The starting design is a 122-residue nanobody (VHH) directed at a probable cytosol aminopeptidase from bacteria, of which the sequence shown may be a single domain.

Target sequence: MMTMKCDMGGAAAVIGAMSVLKDLGVGCRVRAFVPMTDNMLGGDATRPGDVLKIRNGKTIEVLNTDAEGRLILADALSLASEAKPDAMIDLATLTGACMVALGPKIAGLMGNNDSWIEQIEAASDLTGERVWHLPLPADYRKQVESSVADMKNIGGPHGGALTAGLILQEFVADGIPWAHLDIAGPAFTDSDDAEITKGGTGFGVRLLAELAANFSAP

Starting nanobody: QVQLAESGGGLVQAGGSLRLSCAASGRTSSLATEGWFRQAPGKERDFVAGIVVSNGRTYYADSVKGRFTITRDNYKNTLYLQMDSLKPEDTAVYYCKGVTKDPRTGARTSVWGQGTLVTVSS

Here is the predicted structure of the unmutated complex.
């Protein structure tokens, strides 16, 4: 289950950040939405050609069962939107394309609000957990159009990190500042370094903690 | 490139105050974010406070909120850390960090100062 390990990487970062926020006495309300299992959308129930209905009522044609992480996030983003937060951030080991583009040490950062992106970049600068701002080009949305559903769960052969972000954006309610961190590269390491042990890196914990502790509504 | 030089460290009694300075020189117009970090002997380097150069937004570690104030003089390209109500656990070498952003490529690069020692005696 290669995909399931990557999904657990995002969940570990969120759980780790939430555990330290309680101790830090942060001055803002923080709500975390973490997938309960790798079978949140019915693990072996998703097959190529299936059309799934997401919590916000939108439908997704499943064409690649290995891209299930974006289906799980779609439900989580829909649920989070119902709370009408001042800002949202999601973290996932979402695409191999992001690892190919940015390598093993830089997360892809995408979002819909410049002020929110700036706060995340500042938290990145201060924690050393590196991000690179990637676009969400509207003209790539055509790659995920479906004849039988509102969208497909995968796009064409190119720009996979960007099309994955465009899919996720559809499950963020209008007017909510949102960012997506594709941590496929930095979530794991094959070797030790001075500050990180081999295996899961805990990438995102310090960034999320800093972001929450000094949050300013976008 | 950008160079950073800290000053203002020293010995101070618990409950006292100290002000650190970090003078930036070189291509300072490329600075995006600056901050203060500290490292006690045998411990990892910890975040203390940060500031976004363009809009003055400030960031603080929980352990220093309400006691420390970060400010920046944009004309002098000098970062300050006002440290009030100092405690023995604030004893550390304090480092200035700058992150530059290349305006053509967007690339971000970290630079560090040499550090200045702060000792808080009980």
């Amino acid at each position: 289950m290669m995909t399931m390990k990557c999904d657990m990487g995002g969940a570990a970062a969120v759980i780790g950040a939430m555990s330290v926020l309680k101790d830090l006495g942060v001055g803002c309300r923080v709500r975390a939405f973490v997938p309960m299992t790798d079978n949140m959308l019915g693990g072996d129930a998703t097959r190529p050609g299936d059309v799934l209905k997401i919590r916000n009522g939108k439908t997704i044609e499943v064409l690649n069962t290995d891209a299930e992480g974006r289906l799980i996030l779609a439900d989580a983003l829909s649920l989070a939107s119902e709370a009408k937060p001042d800002a949202m951030i999601d973290l996932a080991t979402l695409t191999g394309a992001c690892m190919v583009a940015l390598g093993p040490k830089i997360a892809g950062l995408m979002g819909n609000n410049d002020s929110w992106i700036e706060q995340i970049e500042a938290a990145s600068d201060l924690t050393g957990e590196r991000v690179w701002h990637l676009p969400l080009p509207a003209d790539y949305r055509k790659q995920v159009e479906s004849s039988v559903a509102d969208m497909k769960n995968i796009g064409g052969p190119h720009g996979g990190a960007l099309t994955a972000g465009l899919i996720l954006q559809e499950f963020v309610a209008d007017g909510i500042p949102w960012a997506h961190l594709d941590i496929a590269g930095p979530a794991f390491t094959d070797s030790d370094d001075a500050e990180i042990t081999k295996g899961g890196t805990g990438f995102g914990v310090r960034l999320l903690a800093e972001l929450a502790a000094n949050f300013s509504a976008p | 490139q950008v160079q950073l030089a800290e000053s203002g460290g020293g010995l101070v009694q618990a409950g006292g105050s100290l002000r650190l300075s970090c003078a930036a020189s070189g291509r300072t117009s490329s600075l995006a974010t600056e901050g203060w970090f500290r490292q006690a002997p045998g411990k990892e380097r910890d975040f203390v406070a940060g500031i976004v150069v363009s809009n003055g937004r400030t960031y603080y570690a929980d352990s220093v909120k309400g006691r420390f104030t970060i400010t920046r003089d944009n004309y002098k390209n000098t970062l300050y850390l006002q440290m009030d109500s100092l405690k023995p656990e604030d004893t550390a070498v304090y480092y200035c960090k700058g992150v530059t952003k290349d305006p053509r490529t967007g690339a971000r690069t970290s630079v560090w100062g040499q550090g200045t020692l702060v000792t808080v005696s009980s």

All complexes here are modeled, and the binding outcomes drawn from them are predictions, not measurements. Residues are numbered sequentially along each chain, not by an antibody scheme.

The nanobody sits against a mostly helical surface. Its framework residues F37 and F47 meet target L126, as do T33 of CDR1 and Y59 of CDR2. Binder T33 also hydrogen-bonds to target D125, while R108 of CDR3 forms salt bridges with target E121 and D125. Each variant mutates the nanobody and is compared with the baseline, the best design so far.

## Y59→E + G106→F

Binder Y59 lies against target A122, L126, E210 and N214, while G106 in CDR3 grazes target W132. The pair is predicted to weaken binding greatly, and no reliable pose emerges. One likely cause is trading an aromatic ring for a negative charge beside target E210, though the bulk added at 106 may contribute.

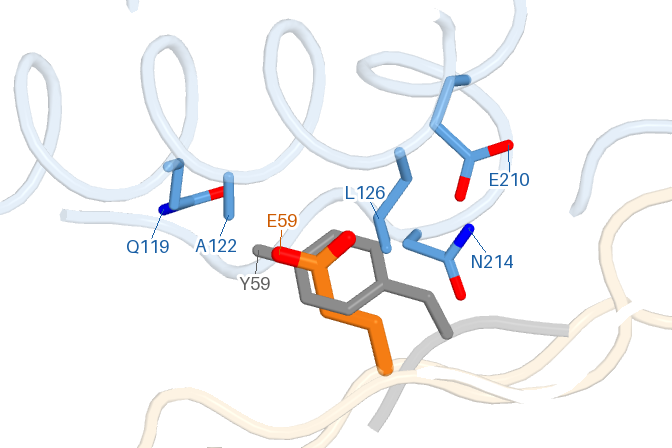
Y59→E near target A122, L126, E210 and N214, with the old side chain gray, the new one orange and target residues blue. Only one of the repeated predictions is pictured each time, with dashes for its possible hydrogen bonds; the text goes by what most predictions agree on, which may be fewer bonds.

## V52→S + R57→F

In CDR2, V52 brushes target E118 and A122, and R57 rests on target Q119. This variant is computed to be favorable and becomes the baseline. F57 keeps the contact with target Q119 and adds S216, while S52 only skims target A122. The ring may pack better here than a flexible arginine, but the two mutations are not tested apart.

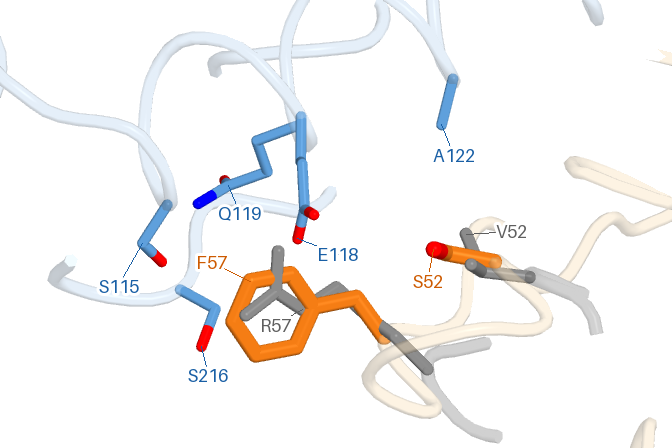
V52→S + R57→F with target E118, Q119, A122 and S216.

## G50→W + S52→A

G50 in CDR2 scarcely reaches target L126, and S52 is at the fringe of target A122. Binding is predicted to strengthen, so both mutations carry forward. W50 covers target D125 and L126 and hydrogen-bonds to the backbone of A122. Binder Y59 gains target A123, while binder T33, K97 and A107 give up some contact. Tryptophan probably fills space that glycine leaves empty, with its ring NH supplying a polar anchor.

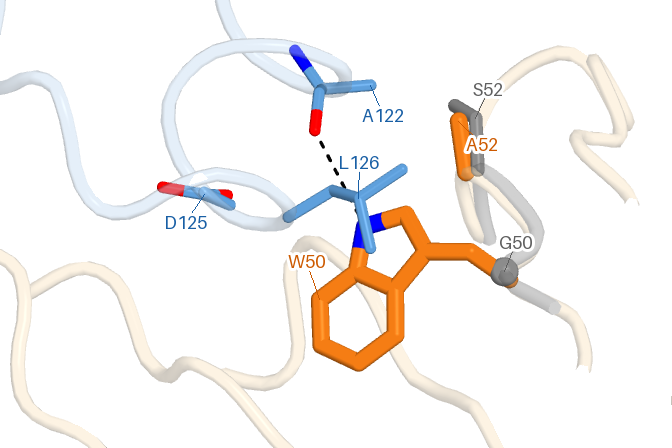
G50→W + S52→A with target A122, D125 and L126.

## T33→K + W50→Y

Binder T33 touches target A122 and hydrogen-bonds to D125, beside the patch that W50 covers. The combination is computed to be strongly unfavorable, leaving the nanobody without a dependable placement. Lysine may be too long for this spot despite the nearby acid, and tyrosine may not reproduce the tryptophan's hydrogen bond.

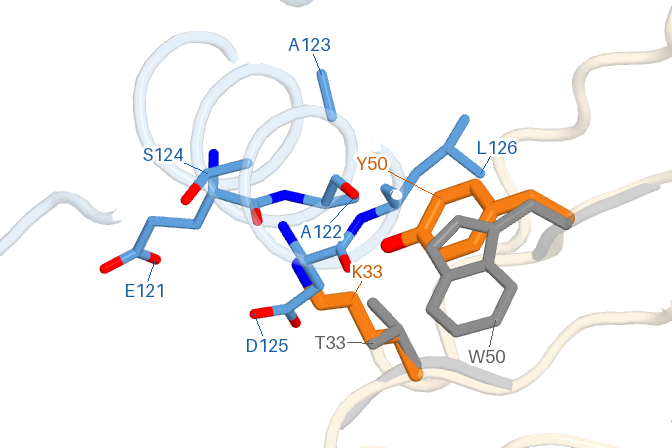
T33→K + W50→Y laid onto the baseline pose, with target A122, D125 and L126.

## T33→R + T105→V

Here the T33 hydrogen bond to target D125 is again at stake, along with a faint contact between T105 of CDR3 and target W132. A large loss of binding is predicted, with no trustworthy pose. Both long cations tried at 33 belong to poor variants, which suggests limited room, although each has a companion mutation.

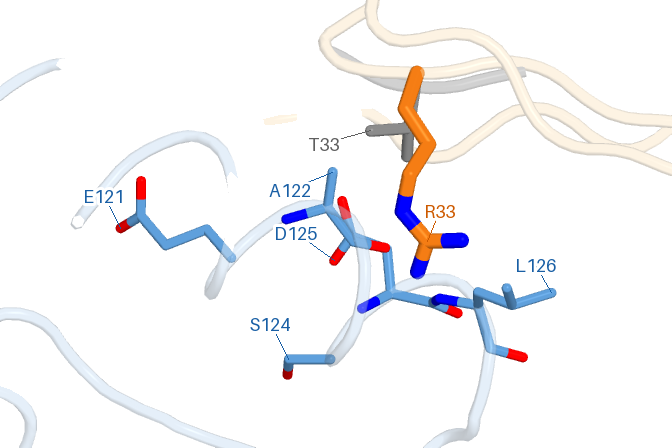
T33→R superimposed on the baseline pose, near target A122, D125 and L126.

## Y59→D + T105→I

Binder Y59 now hydrogen-bonds to the backbone of target Q119 and spans A122, A123, L126, E210 and N214. T105 only grazes target W132. These mutations are predicted to weaken binding sharply, and the complex cannot be modeled with confidence. Like glutamate, aspartate would sacrifice broad packing and put a negative charge near target E210.

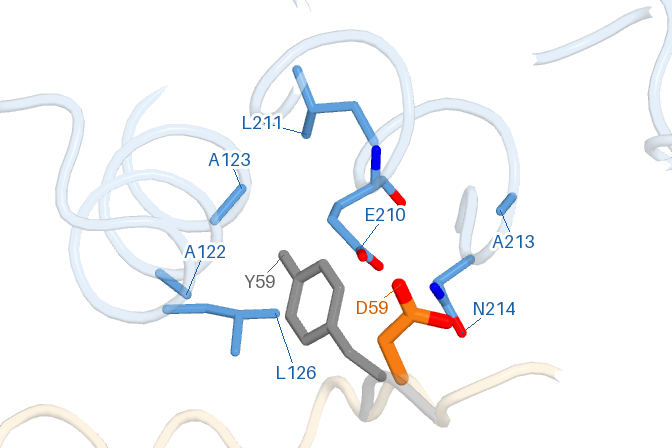
Y59→D laid onto the baseline pose, among target A122, A123, L126, E210 and N214.

## A32→L + R108→Y

A32 in CDR1 lightly touches target D125, and R108 pairs with target E121 and D125. The computed effect is very unfavorable, and no convincing pose results. Tyrosine cannot replace the salt bridges, which is a plausible cause, though leucine could also crowd CDR1.

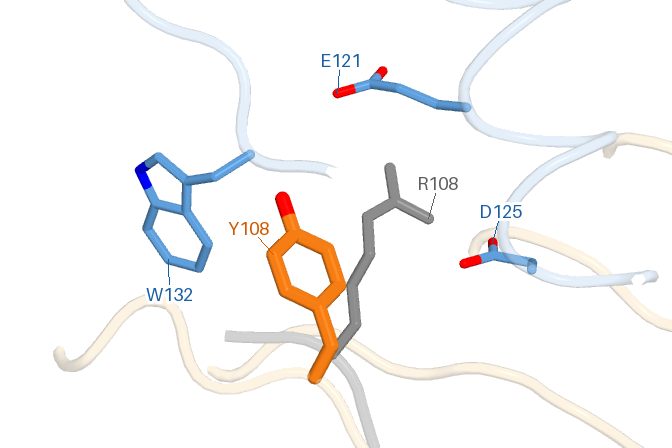
R108→Y placed on the baseline pose, with target E121, D125 and W132.

## N55→Y + K97→H

N55 in CDR2 hydrogen-bonds to target E118, while K97 in CDR3 has only marginal contact with target D125. Predicted binding is much weaker. Yet Y55 lies against target D114, S115 and E118, and binder A52 and S54 also gain contact with target E118. H97 makes no consistent contact. The contacts do not readily explain the result, though losing a positive charge near an acidic surface may matter.

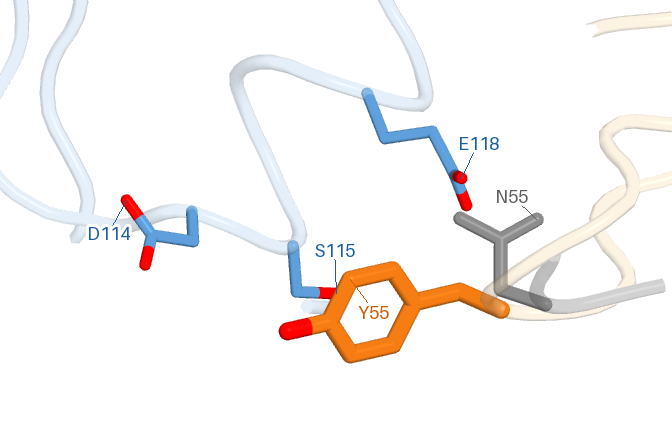
N55→Y with target D114, S115 and E118.

## V99→N + G106→R

Within CDR3, V99 leans on target D125 and G106 just reaches target W132. This pair is computed to be highly unfavorable and yields no reliable pose. Asparagine may be costly to bury in place of valine, or the loop may need the flexibility of glycine.

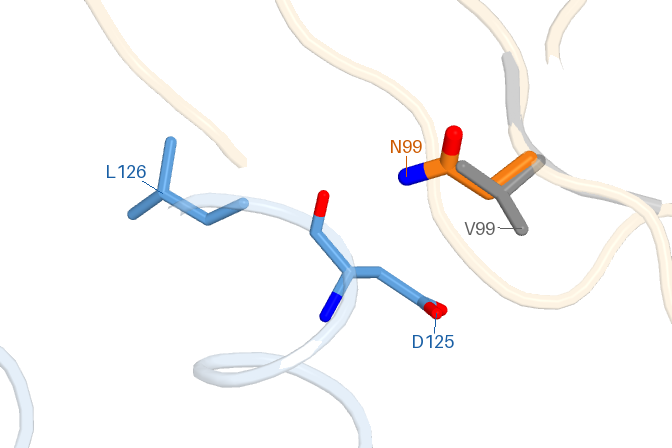
V99→N overlaid on the baseline pose, beside target D125 and L126.

## Y59→T + V99→N

Binder Y59 bridges the target helices that carry L126 and N214, and V99 contacts target D125. The mutations are predicted to weaken binding severely, leaving the pose uncertain. Threonine is uncharged, so loss of the ring is a better common explanation for the variants at 59 than repulsion alone. However, V99→N also appears in the previous variant and could be responsible.

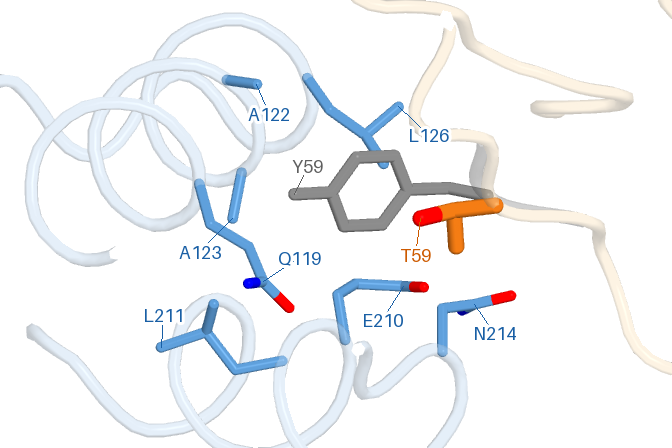
Y59→T laid onto the baseline pose, with target Q119, A122, L126, E210 and N214.

## N55→S + T58→L

In CDR2, N55 hydrogen-bonds to target E118, and T58 skims target N214. Together these changes are predicted to strengthen binding, and both join the baseline. S55 keeps only a light touch on target E118, and L58 remains marginal to target N214. The contacts offer no clear reason for the gain, but the N55 hydrogen bond appears dispensable.

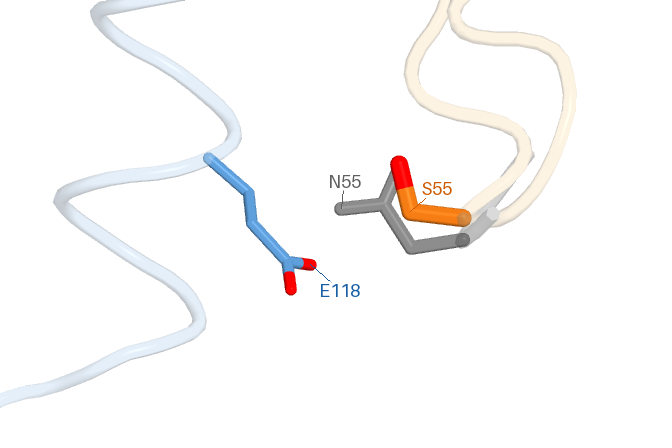
N55→S beside target E118.

## W50→L + R108→K

Binder W50 engages target A122, D125 and L126, while R108 bridges to target E121 and D125. Although each swap keeps the broad chemical class, the variant is computed to be strongly unfavorable. L50 retains only target L126, and K108 only target D125. Binder F37 also loses target L126, and F47 loses target E210. The smaller side chains probably cannot reach several partners at once.

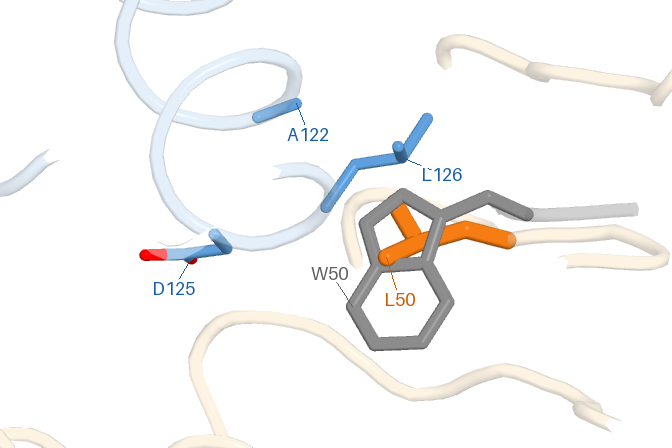
W50→L with target A122, D125 and L126.

## W50→G + F57→L

Binder W50 covers target D125 and L126, and F57 lies across target E118, Q119 and S216. Binding is predicted to weaken. G50 loses the hydrogen bond and most of the packing, and L57 no longer reaches target E118. Binder T33, K97 and A107 recover their earlier contacts, apparently too little to make up for the missing rings.

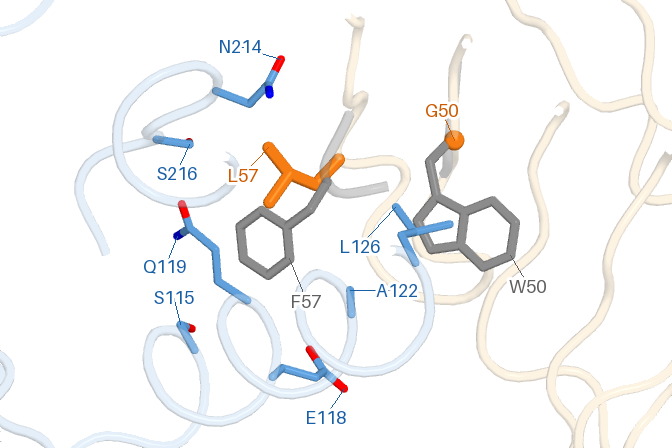
W50→G + F57→L with target E118, Q119, A122, L126 and S216.

## A52→P + F57→L

Binder A52 sits at the edge of target A122, and F57 contacts target E118, Q119 and S216. The result is computed to be very unfavorable, with no dependable pose. Because the previous variant keeps a pose with L57, suspicion falls on proline, which may distort the CDR2 backbone.

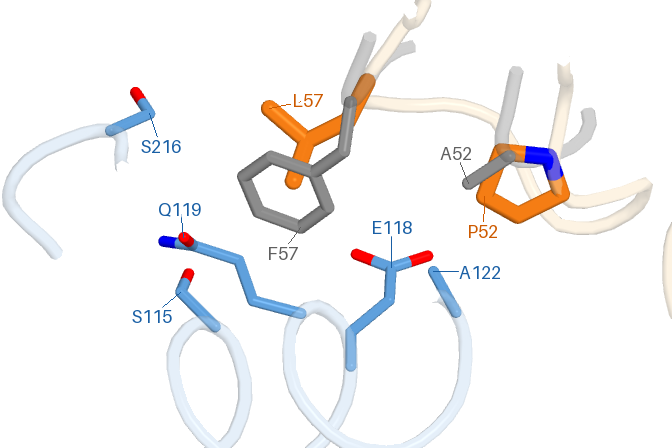
A52→P + F57→L with target E118, Q119, A122 and S216.

## W50→G + F57→R

This variant restores the starting residues in place of W50, which covers target D125 and L126, and F57, which rests on target E118, Q119 and S216. It is predicted to weaken binding greatly. G50 barely reaches target L126, while R57 forms a salt bridge with target E118 and hydrogen bonds to S115 and S216. Binder Y59 loses its hold on target Q119 and A123.

Only position 57 differs from W50→G + F57→L, so arginine fares worse than leucine in this background. Its polar contacts may not repay the cost of shedding water and disturbing Y59.

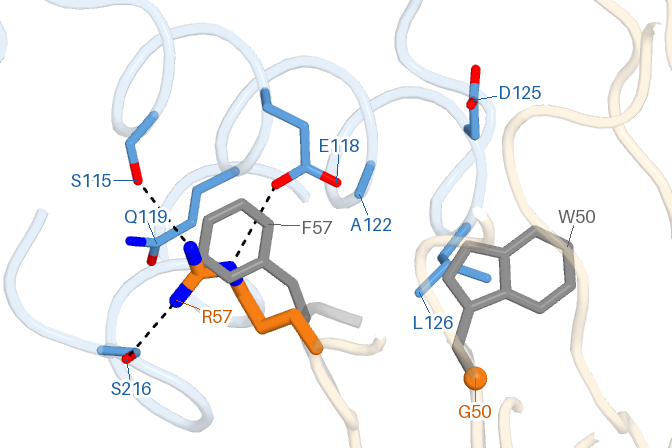
W50→G + F57→R with target S115, E118, Q119, L126 and S216.

## The best design and what the target favors

The best design carries G50→W + V52→A + N55→S + R57→F + T58→L, all in CDR2. It is predicted to bind far more strongly than the starting nanobody, with moderate confidence in the modeled interface.

Final nanobody: QVQLAESGGGLVQAGGSLRLSCAASGRTSSLATEGWFRQAPGKERDFVAWIAVSSGFLYYADSVKGRFTITRDNYKNTLYLQMDSLKPEDTAVYYCKGVTKDPRTGARTSVWGQGTLVTVSS

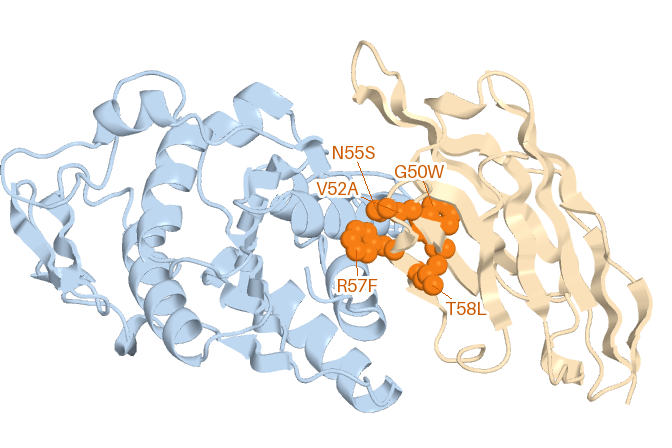
The whole final complex, with the target pale blue, the binder pale orange and side chains that differ from the start as orange spheres.

The predictions favor aromatic coverage of the target helix running through Q119, A122 and L126. On the binder, W50 and Y59 combine broad packing with hydrogen bonds to the target backbone, F57 extends the coverage toward target S216, and F37 and F47 flank target L126. The target's acidic E121 and D125 are best met by arginine at binder position 108, with compact T33 and V99 alongside.

The predictions disfavor smaller side chains at binder positions 50 and 59, acids at 59, long cations at 33, arginine at 57, proline at 52 and replacement of K97 or R108. Most of these preferences are inferred from paired mutations and remain tentative. Extra polar contacts around target E118 are not enough to improve predicted binding when other parts of the interface are given up.